# Mutating a nanobody against a Calditrichota DUF1795 protein

The target was a DUF1795 domain-containing protein from Calditrichota.

Target sequence: MDYGNALLRRLREEQDKGIYADPRQKLYYVSHQEGEFQFQVRFQEVEKVGIVLDYISIAKEPPIQDVEEINRRLDEQADAVQKRITFLLEDFKLIEMDSQNKRAQLRSYPPYKEEDSRYYYEIVLDEGTRVHFQRYQYSSKQRRYEKVTSQMTVESFTRLINELTDILK

Starting nanobody (VHH), numbered sequentially along the chain: EVQLVESGGGVVQPGGSLRLSCAASGFTFSDYIMYWYRQAAGIERELIASILIFGFADYVDSVKGRFTISRDNSENTMYLQMNSLRAEDTGLYYCAAQDDIRSFSDLYWGQGTLVTVSS

Predicted structure:
């Protein structure tokens, strides 16, 4: 199954309706189930070759209850992200493994730097069955974070979806 | 309308602990980056801790290891656990929420809760 291309078609269909789910931020919202996976995507724009992406969530059903299995999956998944998600502007490193809350945080490294700001992709692995992808800006001048969009090619987007889905299997 | 209400402040002796709460309403709490700031008399508010949407946190050096920020998205509440309190920690503690319009100049603020270390 090519989850990436299936999801991309759904994004284009939603954009063609021309109605923002969040008019203030100009975001389209798509929720799509394909097989055992539930996808949620928020995005500003998708064109022929590029996408302005806000957020991705992928969840594999059913949830896992066994803590030992969750921790094993988180370890394996964090390793897989670092080795396989290598086609974006920046590589990922594991920043924190939070066994208590059953989550792992990975960030792009080194961060992209522009003037007074640093930009990070963030991947959060959650309970062994979910993954979240978004981008942050940290302003050294403001000393604060802000969520920002990610610009990428549709090819990178479909590859990202397919890799993350495979990592969650 | 965004509302942030802090609670849990009080008087405590050095070495003691307090837990602050920030109850949030009027926005989708799980989508917001949240912050704790403090303000001592005669000083500008200073950022002390930040917490991202999925609970990963950053701290300034002066509180690292002593304070723990956390959030419960199901209860729309952020917390600050303060251990090993020092006289220097005395001040008015504010929670703040990042405006999702993507403007670094705009934070929503609570009214603050007073923490006094010493008697």
């Amino acid at each position: 199954m090519d989850y990436g291309n299936a999801l991309l078609r759904r994004l284009r269909e939603e954009q063609d309706k021309g109605i923002y789910a969040d008019p203030r931020q100009k975001l389209y919202y798509v929720s799509h189930q394909e097989g055992e996976f539930q996808f949620q995507v928020r995005f500003q724009e998708v064109e022929k070759v590029g996408i302005v992406l806000d957020y991705i969530s992928i969840a594999k059903e059913p949830p896992i209850q066994d803590v030992e299995e969750i921790n094993r999956r988180l370890d394996e998944q964090a390793d897989a992200v670092q080795k396989r998600i290598t086609f974006l502007l920046e590589d990922f490193k594991l920043i924190e493994m939070d066994s208590q809350n059953k989550r792992a945080q990975l960030r792009s490294y080194p961060p992209y730097k522009e003037e007074d700001s640093r930009y990070y992709y963030e991947i959060v692995l959650d309970e062994g069955t979910r993954v979240h992808f978004q981008r942050y800006q940290y302003s050294s001048k403001q000393r604060r974070y802000e969520k920002v969009t990610s610009q990428m090619t549709v090819e990178s987007f479909t590859r990202l979806i397919n890799e993350l889905t495979d990592i969650l299997k | 309308e965004v509302q942030l209400v802090e609670s849990g402040g009080g008087v405590v002796q050095p070495g003691g602990s307090l837990r602050l709460s920030c109850a949030a309403s009027g926005f989708t709490f799980s989508d917001y980056i949240m912050y704790w700031y403090r303000q001592a008399a005669g000083i500008e508010r200073e950022l002390i801790a930040s917490i991202l949407i999925f609970g990963f946190a950053d701290y300034v050096d002066s509180v690292k290891g002593r304070f723990t920020i956390s959030r419960d998205n199901s209860e729309n509440t952020m917390y600050l656990q303060m251990n090993s309190l020092r006289a220097e920690d005395t001040g008015l503690y504010y929670c703040a929420a990042q405006d999702d319009i993507r403007s670094f100049s705009d934070l929503y603020w609570g009214q603050g809760t007073l923490v006094t270390v010493s008697s």

All structures and changes in binding described here were computational predictions, and none was checked by experiment.

## 1. Candidate L52→P

Binder L52, in CDR2, rested against target Y136 and Y145. For binding, L52→P was predicted to be strongly detrimental, so the starting design remained the parent.

The candidate had no reliable binding pose. Proline lacks an amide hydrogen and restricts the backbone, so it may have distorted CDR2.

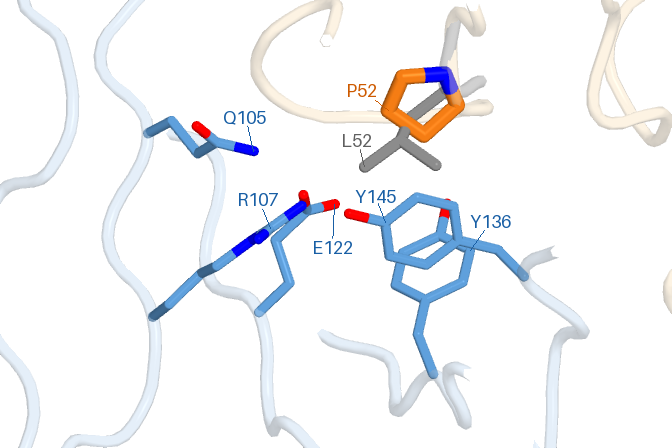
L52→P overlaid on the parent's pose near target Y136 and Y145, with the old side chain gray, the new one orange and target residues blue. Only one of the repeated predictions is pictured each time, with dashes for its possible hydrogen bonds; some don't hold up in repeat predictions, and the text doesn't count them.

## 2. Candidate Y35→E

In CDR1, Y35 hydrogen-bonded to the backbone of target Y145. With Y35→E installed, the nanobody was expected to be a far inferior binder, and the mutation was dropped.

No convincing complex emerged. Glutamate is shorter than tyrosine and charged, so it plausibly fitted this spot poorly and was costly to bury.

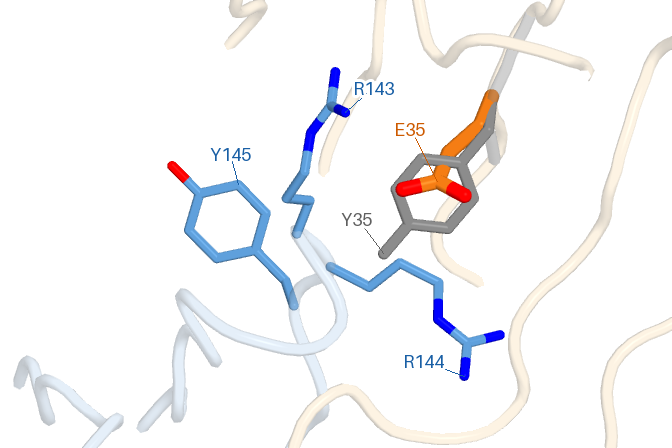
Y35→E on the parent's pose, beside target R143, R144 and Y145.

## 3. Candidate I101→T

I101, in CDR3, lay against target R24. After I101→T, the modelled interface was plausibly more stable, and this candidate became the parent.

Threonine only grazed target Q25, so the contacts did not explain the gain. A smaller, polar residue may simply have suited these polar surroundings.

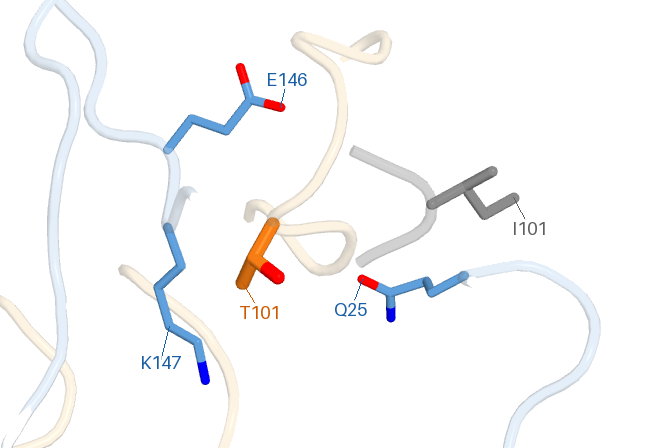
I101→T near target Q25, E146 and K147, with the old binder overlaid on the new pose.

## 4. Candidate S50→Y, R102→H

S50 in CDR2 just brushed target Y145. R102 in CDR3 formed a salt bridge with target D54 and hydrogen bonds to target Q25 and the K147 backbone. Expected binding for the double mutant was much weaker than the parent's, and neither mutation was kept.

Its placement on the target was uncertain. Tyrosine may have crowded the interface, or histidine may have lacked arginine's reach and charge.

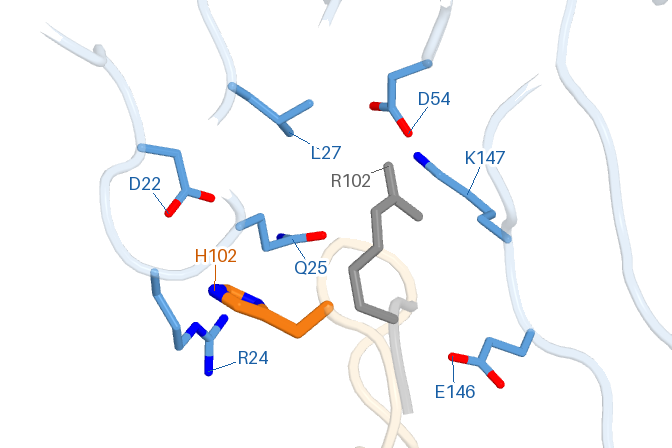
R102→H superimposed on the parent's pose, with target Q25, D54 and K147.

## 5. Candidate I33→F, Y35→Q, R102→K

In CDR1, I33 touched target Y145, while Y35 met target R144 and bonded to the Y145 backbone. Binder R102 still linked target Q25, D54 and K147. These mutations yielded a binder predicted to grip far less firmly, so the parent stayed.

There was no trustworthy pose to inspect. Keeping a positive charge at 102 was not enough to preserve the complex, though any of the mutations could have been responsible.

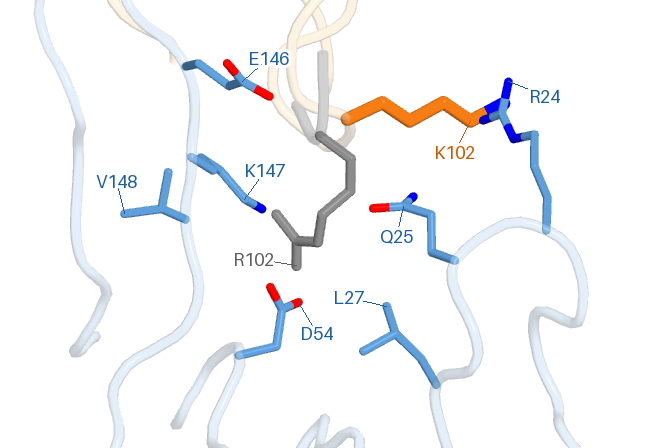
R102→K laid over the parent's pose among target Q25, D54 and K147.

## 6. Candidate L52→Y, I53→F, T101→E

Binder L52 leaned on target Y145. Its neighbour I53 lightly touched target Q134 and Y136, and binder T101 skimmed target Q25. The prediction placed this candidate far below the parent, and it was discarded.

It found no well-defined pose. Adjacent new aromatic rings might have overfilled the space around CDR2, but their effect could not be separated from the added charge.

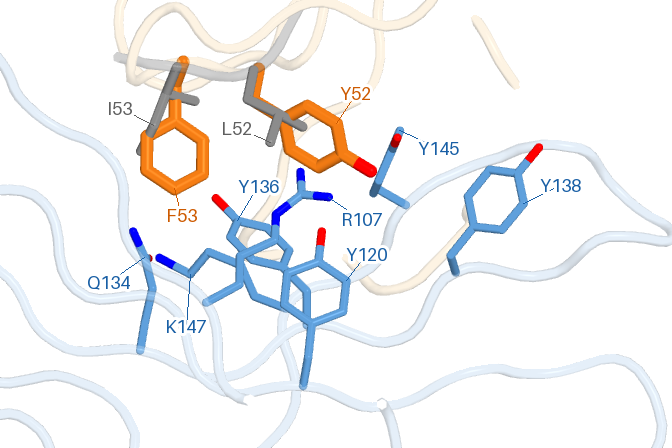
L52→Y and I53→F on the parent's pose, near target Q134, Y136 and Y145.

## 7. Candidate F56→S

The ring of F56, in CDR2, covered target E96, R103, A104, Q105 and V124. F56→S was computed to be highly detrimental to binding and was not retained.

This mutation alone left the nanobody without a dependable pose. Serine probably could not replace the broad packing of a ring over alanine, valine and the carbon stems of polar side chains.

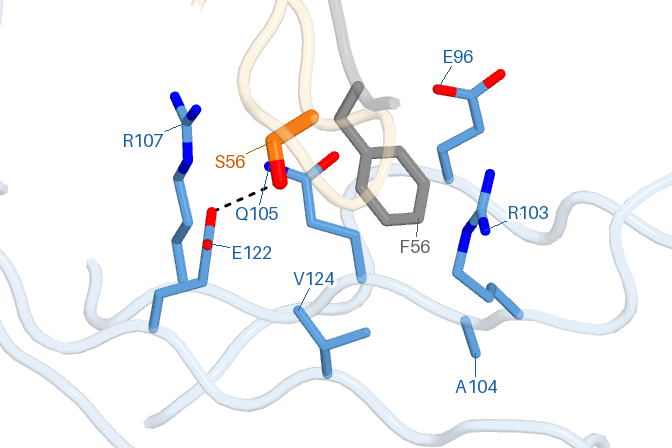
F56→S with target E96, R103, A104, Q105 and V124.

## 8. Candidate L52→P, S105→E

Binder L52 contacted target Y145, and the backbone of S105, in CDR3, hydrogen-bonded to target R144. With both mutations installed, the nanobody was predicted to be a much poorer binder, leaving the parent unchanged.

The pose was again unresolved. Proline had already been damaging alone and was the likely cause, so little could be learned about glutamate at 105.

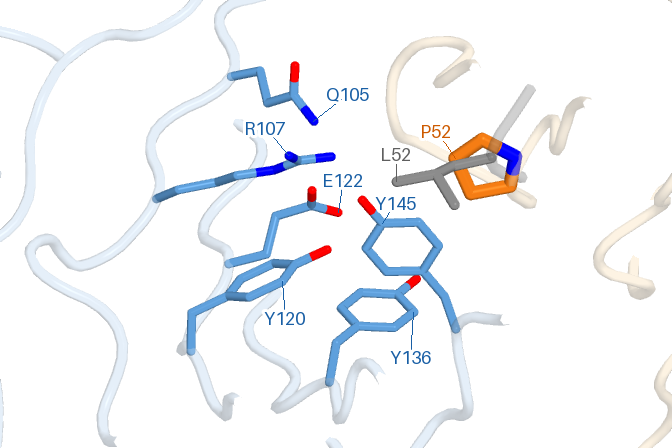
L52→P beside target R107, Y136 and Y145.

## 9. Candidate I33→Y, R102→T

Binder I33 sat against target Y145, and binder R102 held its polar links to target Q25, D54 and K147. Binding was expected to be far weaker than the parent's, and the pair was rejected.

No credible pose was obtained. As in candidate 5, an aromatic at 33 came with loss of the arginine, so crowding and lost polar bonds both remained possible causes.

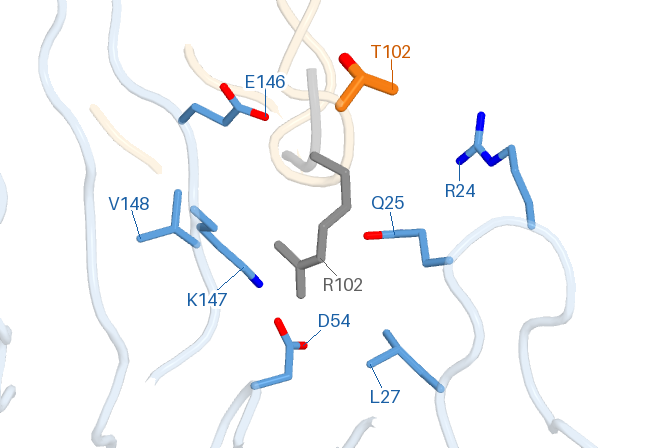
R102→T placed on the parent's pose, with target Q25, D54 and K147.

## 10. Candidate F54→Y, S103→I, F104→R

F54 in CDR2 packed against target V124 and H132, its backbone bonding to target R103. In CDR3, S103 hardly reached target E146, while F104 spread across target Q137, S139, Q142 and R144 to E146. The resulting binder was predicted to grip more firmly and became the parent.

The pose shifted. Binder Y54 kept the old contacts and added hydrogen bonds to target Y55 and H132. Binder I103 nestled against target L27, D54 and T149, with a backbone bond to Q25. Binder R104 formed a salt bridge with target E146, touched V148, and bonded to Q137 and, backbone to backbone, K147.

Elsewhere, binder D58 gained a salt bridge to target R107, and framework Y37 bonded to the target's R143 backbone. Binder R102 lost its bonds to target Q25 and D54. Better CDR3 packing and new charge pairs plausibly outweighed the losses, though no single mutation could be credited.

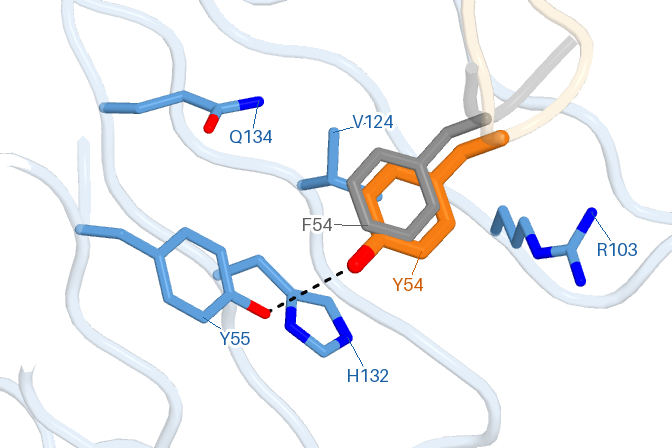
F54→Y among target Y55, R103, V124 and H132.

## 11. Candidate R102→Q, I103→H, R104→E

Binder R102 now paired with target D22 and touched Q25, but lay near the like-charged R24. Binder I103 occupied the target's L27, D54 and T149 patch, and binder R104 paired with target E146. The calculation put this candidate about level with the parent, which was retained.

Binder Q102 hydrogen-bonded to target R24. Binder H103 bonded to target D54 and packed along K147 to T149, while binder E104 made only a backbone bond to target E146. New bonds and relieved repulsion may have offset the lost salt bridges.

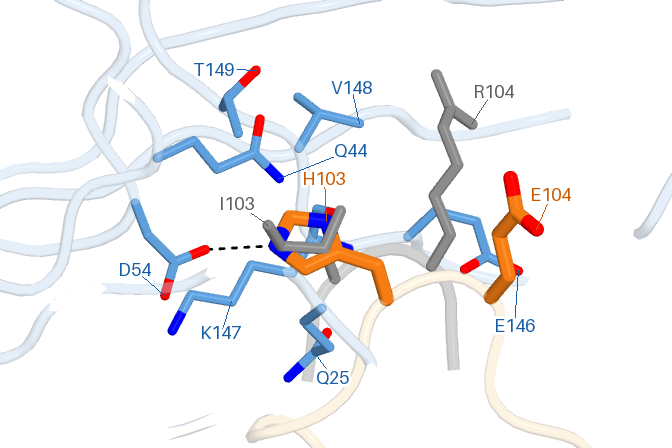
I103→H and R104→E with target Q25, D54, E146 and K147.

## 12. Candidate L52→N, S105→A

Binder L52 still rested on target Y145, and binder S105 made only glancing contact with target R144. After these mutations, the computed interface was plausibly more stable, and both were carried forward.

Binder N52 only brushed target Q105 and E122, and binder A105 had no persistent contact. Binder Y35 even lost its bond to the target's Y145 backbone. The contacts offered no clear reason for the gain, but suggested that neither that bond nor leucine's packing was essential in this pose.

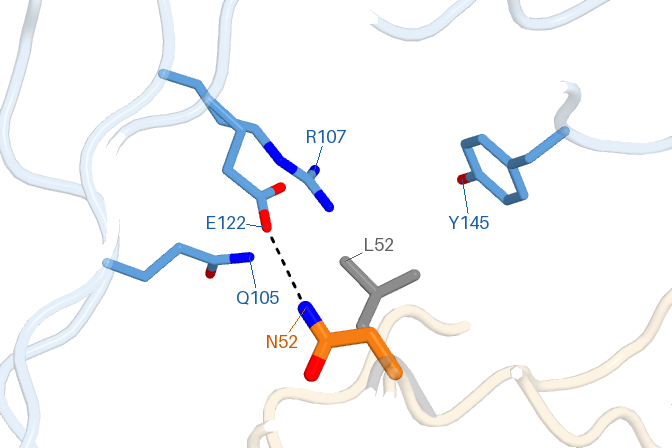
L52→N near target Q105, R107, E122 and Y145.

## 13. Candidate S50→G, F56→G, R102→H

Binder S50 grazed target Y145, binder F56 covered its patch, now including target D98, and binder R102 lay on target Q25 near R24. Predicted binding was much weaker than the parent's, so none of the mutations was kept.

The nanobody could not be placed reliably. Given candidate 7, losing the F56 ring was the leading suspect, and the glycines may also have loosened CDR2.

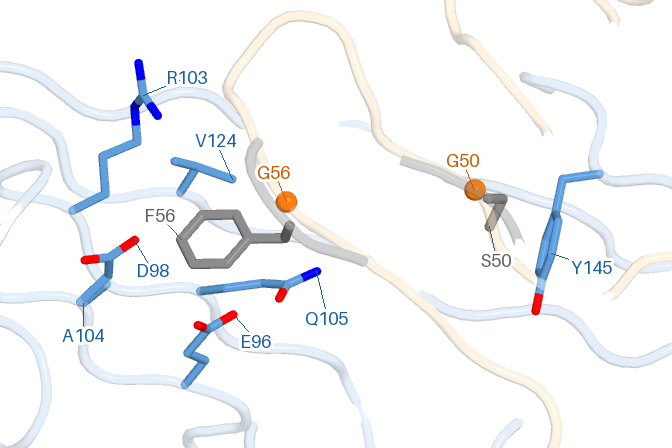
F56→G and S50→G with target E96, D98, R103, V124 and Y145.

## 14. Candidate Y54→F, D58→Q, I103→R

Binder Y54 contacted target V124 and H132, though its side-chain hydrogen bonds no longer appeared. D58 in CDR2 paired with target R107, and binder I103 packed against target L27, D54 and T149. The mutant was modelled as holding the target far less firmly and was set aside.

Binder F54 preserved the ring contacts, but Q58 lost the salt bridge. The new arginine at 103 paired with target D54 yet left L27, and binder D100 lost its bonds to target Q134 and K147. The new charge pair apparently did not repay these combined losses.

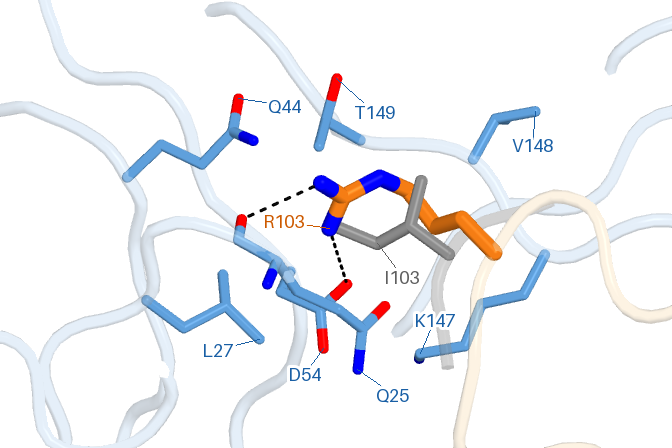
I103→R among target Q25, L27, D54 and T149.

## 15. Candidate I103→S

Binder I103 filled the site formed by target L27, D54 and T149, its backbone bonding to Q25. The prediction ranked I103→S far below the parent, which stood.

Serine kept the backbone bond and added a hydrogen bond to target D54, but the packing vanished. Binder R104 also stopped packing against target E146 and V148. Together with the histidine tolerated in candidate 11, this suggested that filling the site mattered more than bonding to target D54.

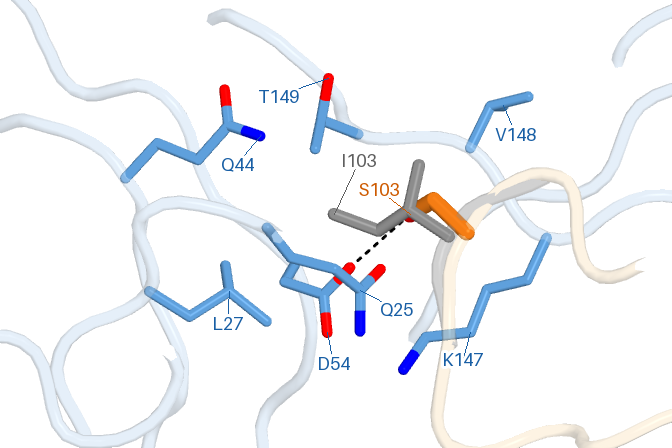
I103→S with target Q25, L27, D54 and T149.

## The final design and what the target wanted

Candidate 12 was the overall best, predicted to bind far better than the start and with a confidently modelled interface. It carried L52→N, F54→Y, I101→T, S103→I, F104→R and S105→A.

Final sequence: EVQLVESGGGVVQPGGSLRLSCAASGFTFSDYIMYWYRQAAGIERELIASINIYGFADYVDSVKGRFTISRDNSENTMYLQMNSLRAEDTGLYYCAAQDDTRIRADLYWGQGTLVTVSS

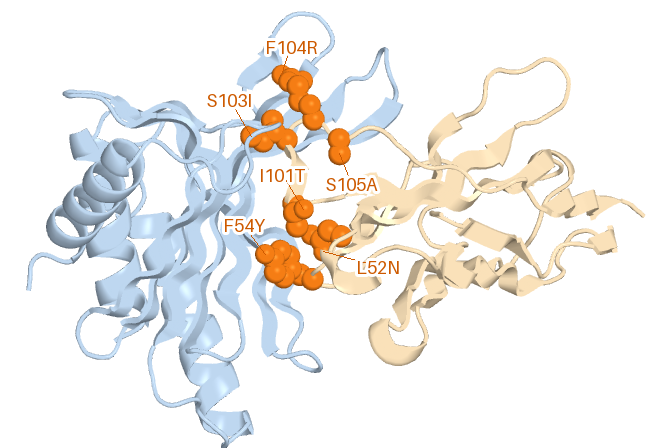
The whole final complex, with the target pale blue, the binder pale orange and side chains that differ from the start as orange spheres.

In CDR2, the predictions favored aromatic rings at 54 and 56 over the target strands around R103, V124 and H132, with the clearest evidence for F56. In CDR3, they favored a space-filling residue at 103, such as isoleucine against target L27 and T149.

The favored design surrounded this packing with complementary charges: binder D58, R104 and D106 faced target R107, E146 and R144, respectively, though none was tested alone. Binder D100 hydrogen-bonded to target Q134 and Y136, and binder Y35 lay against target Y145. Modestly sized polar residues were accepted at 52 and 101.

The predictions argued against proline at 52, glutamate at 35, and shrinking 56 or 103 to serine. New aromatics at 33, 50, 52 and 53 also looked risky, although they were only tried alongside other mutations.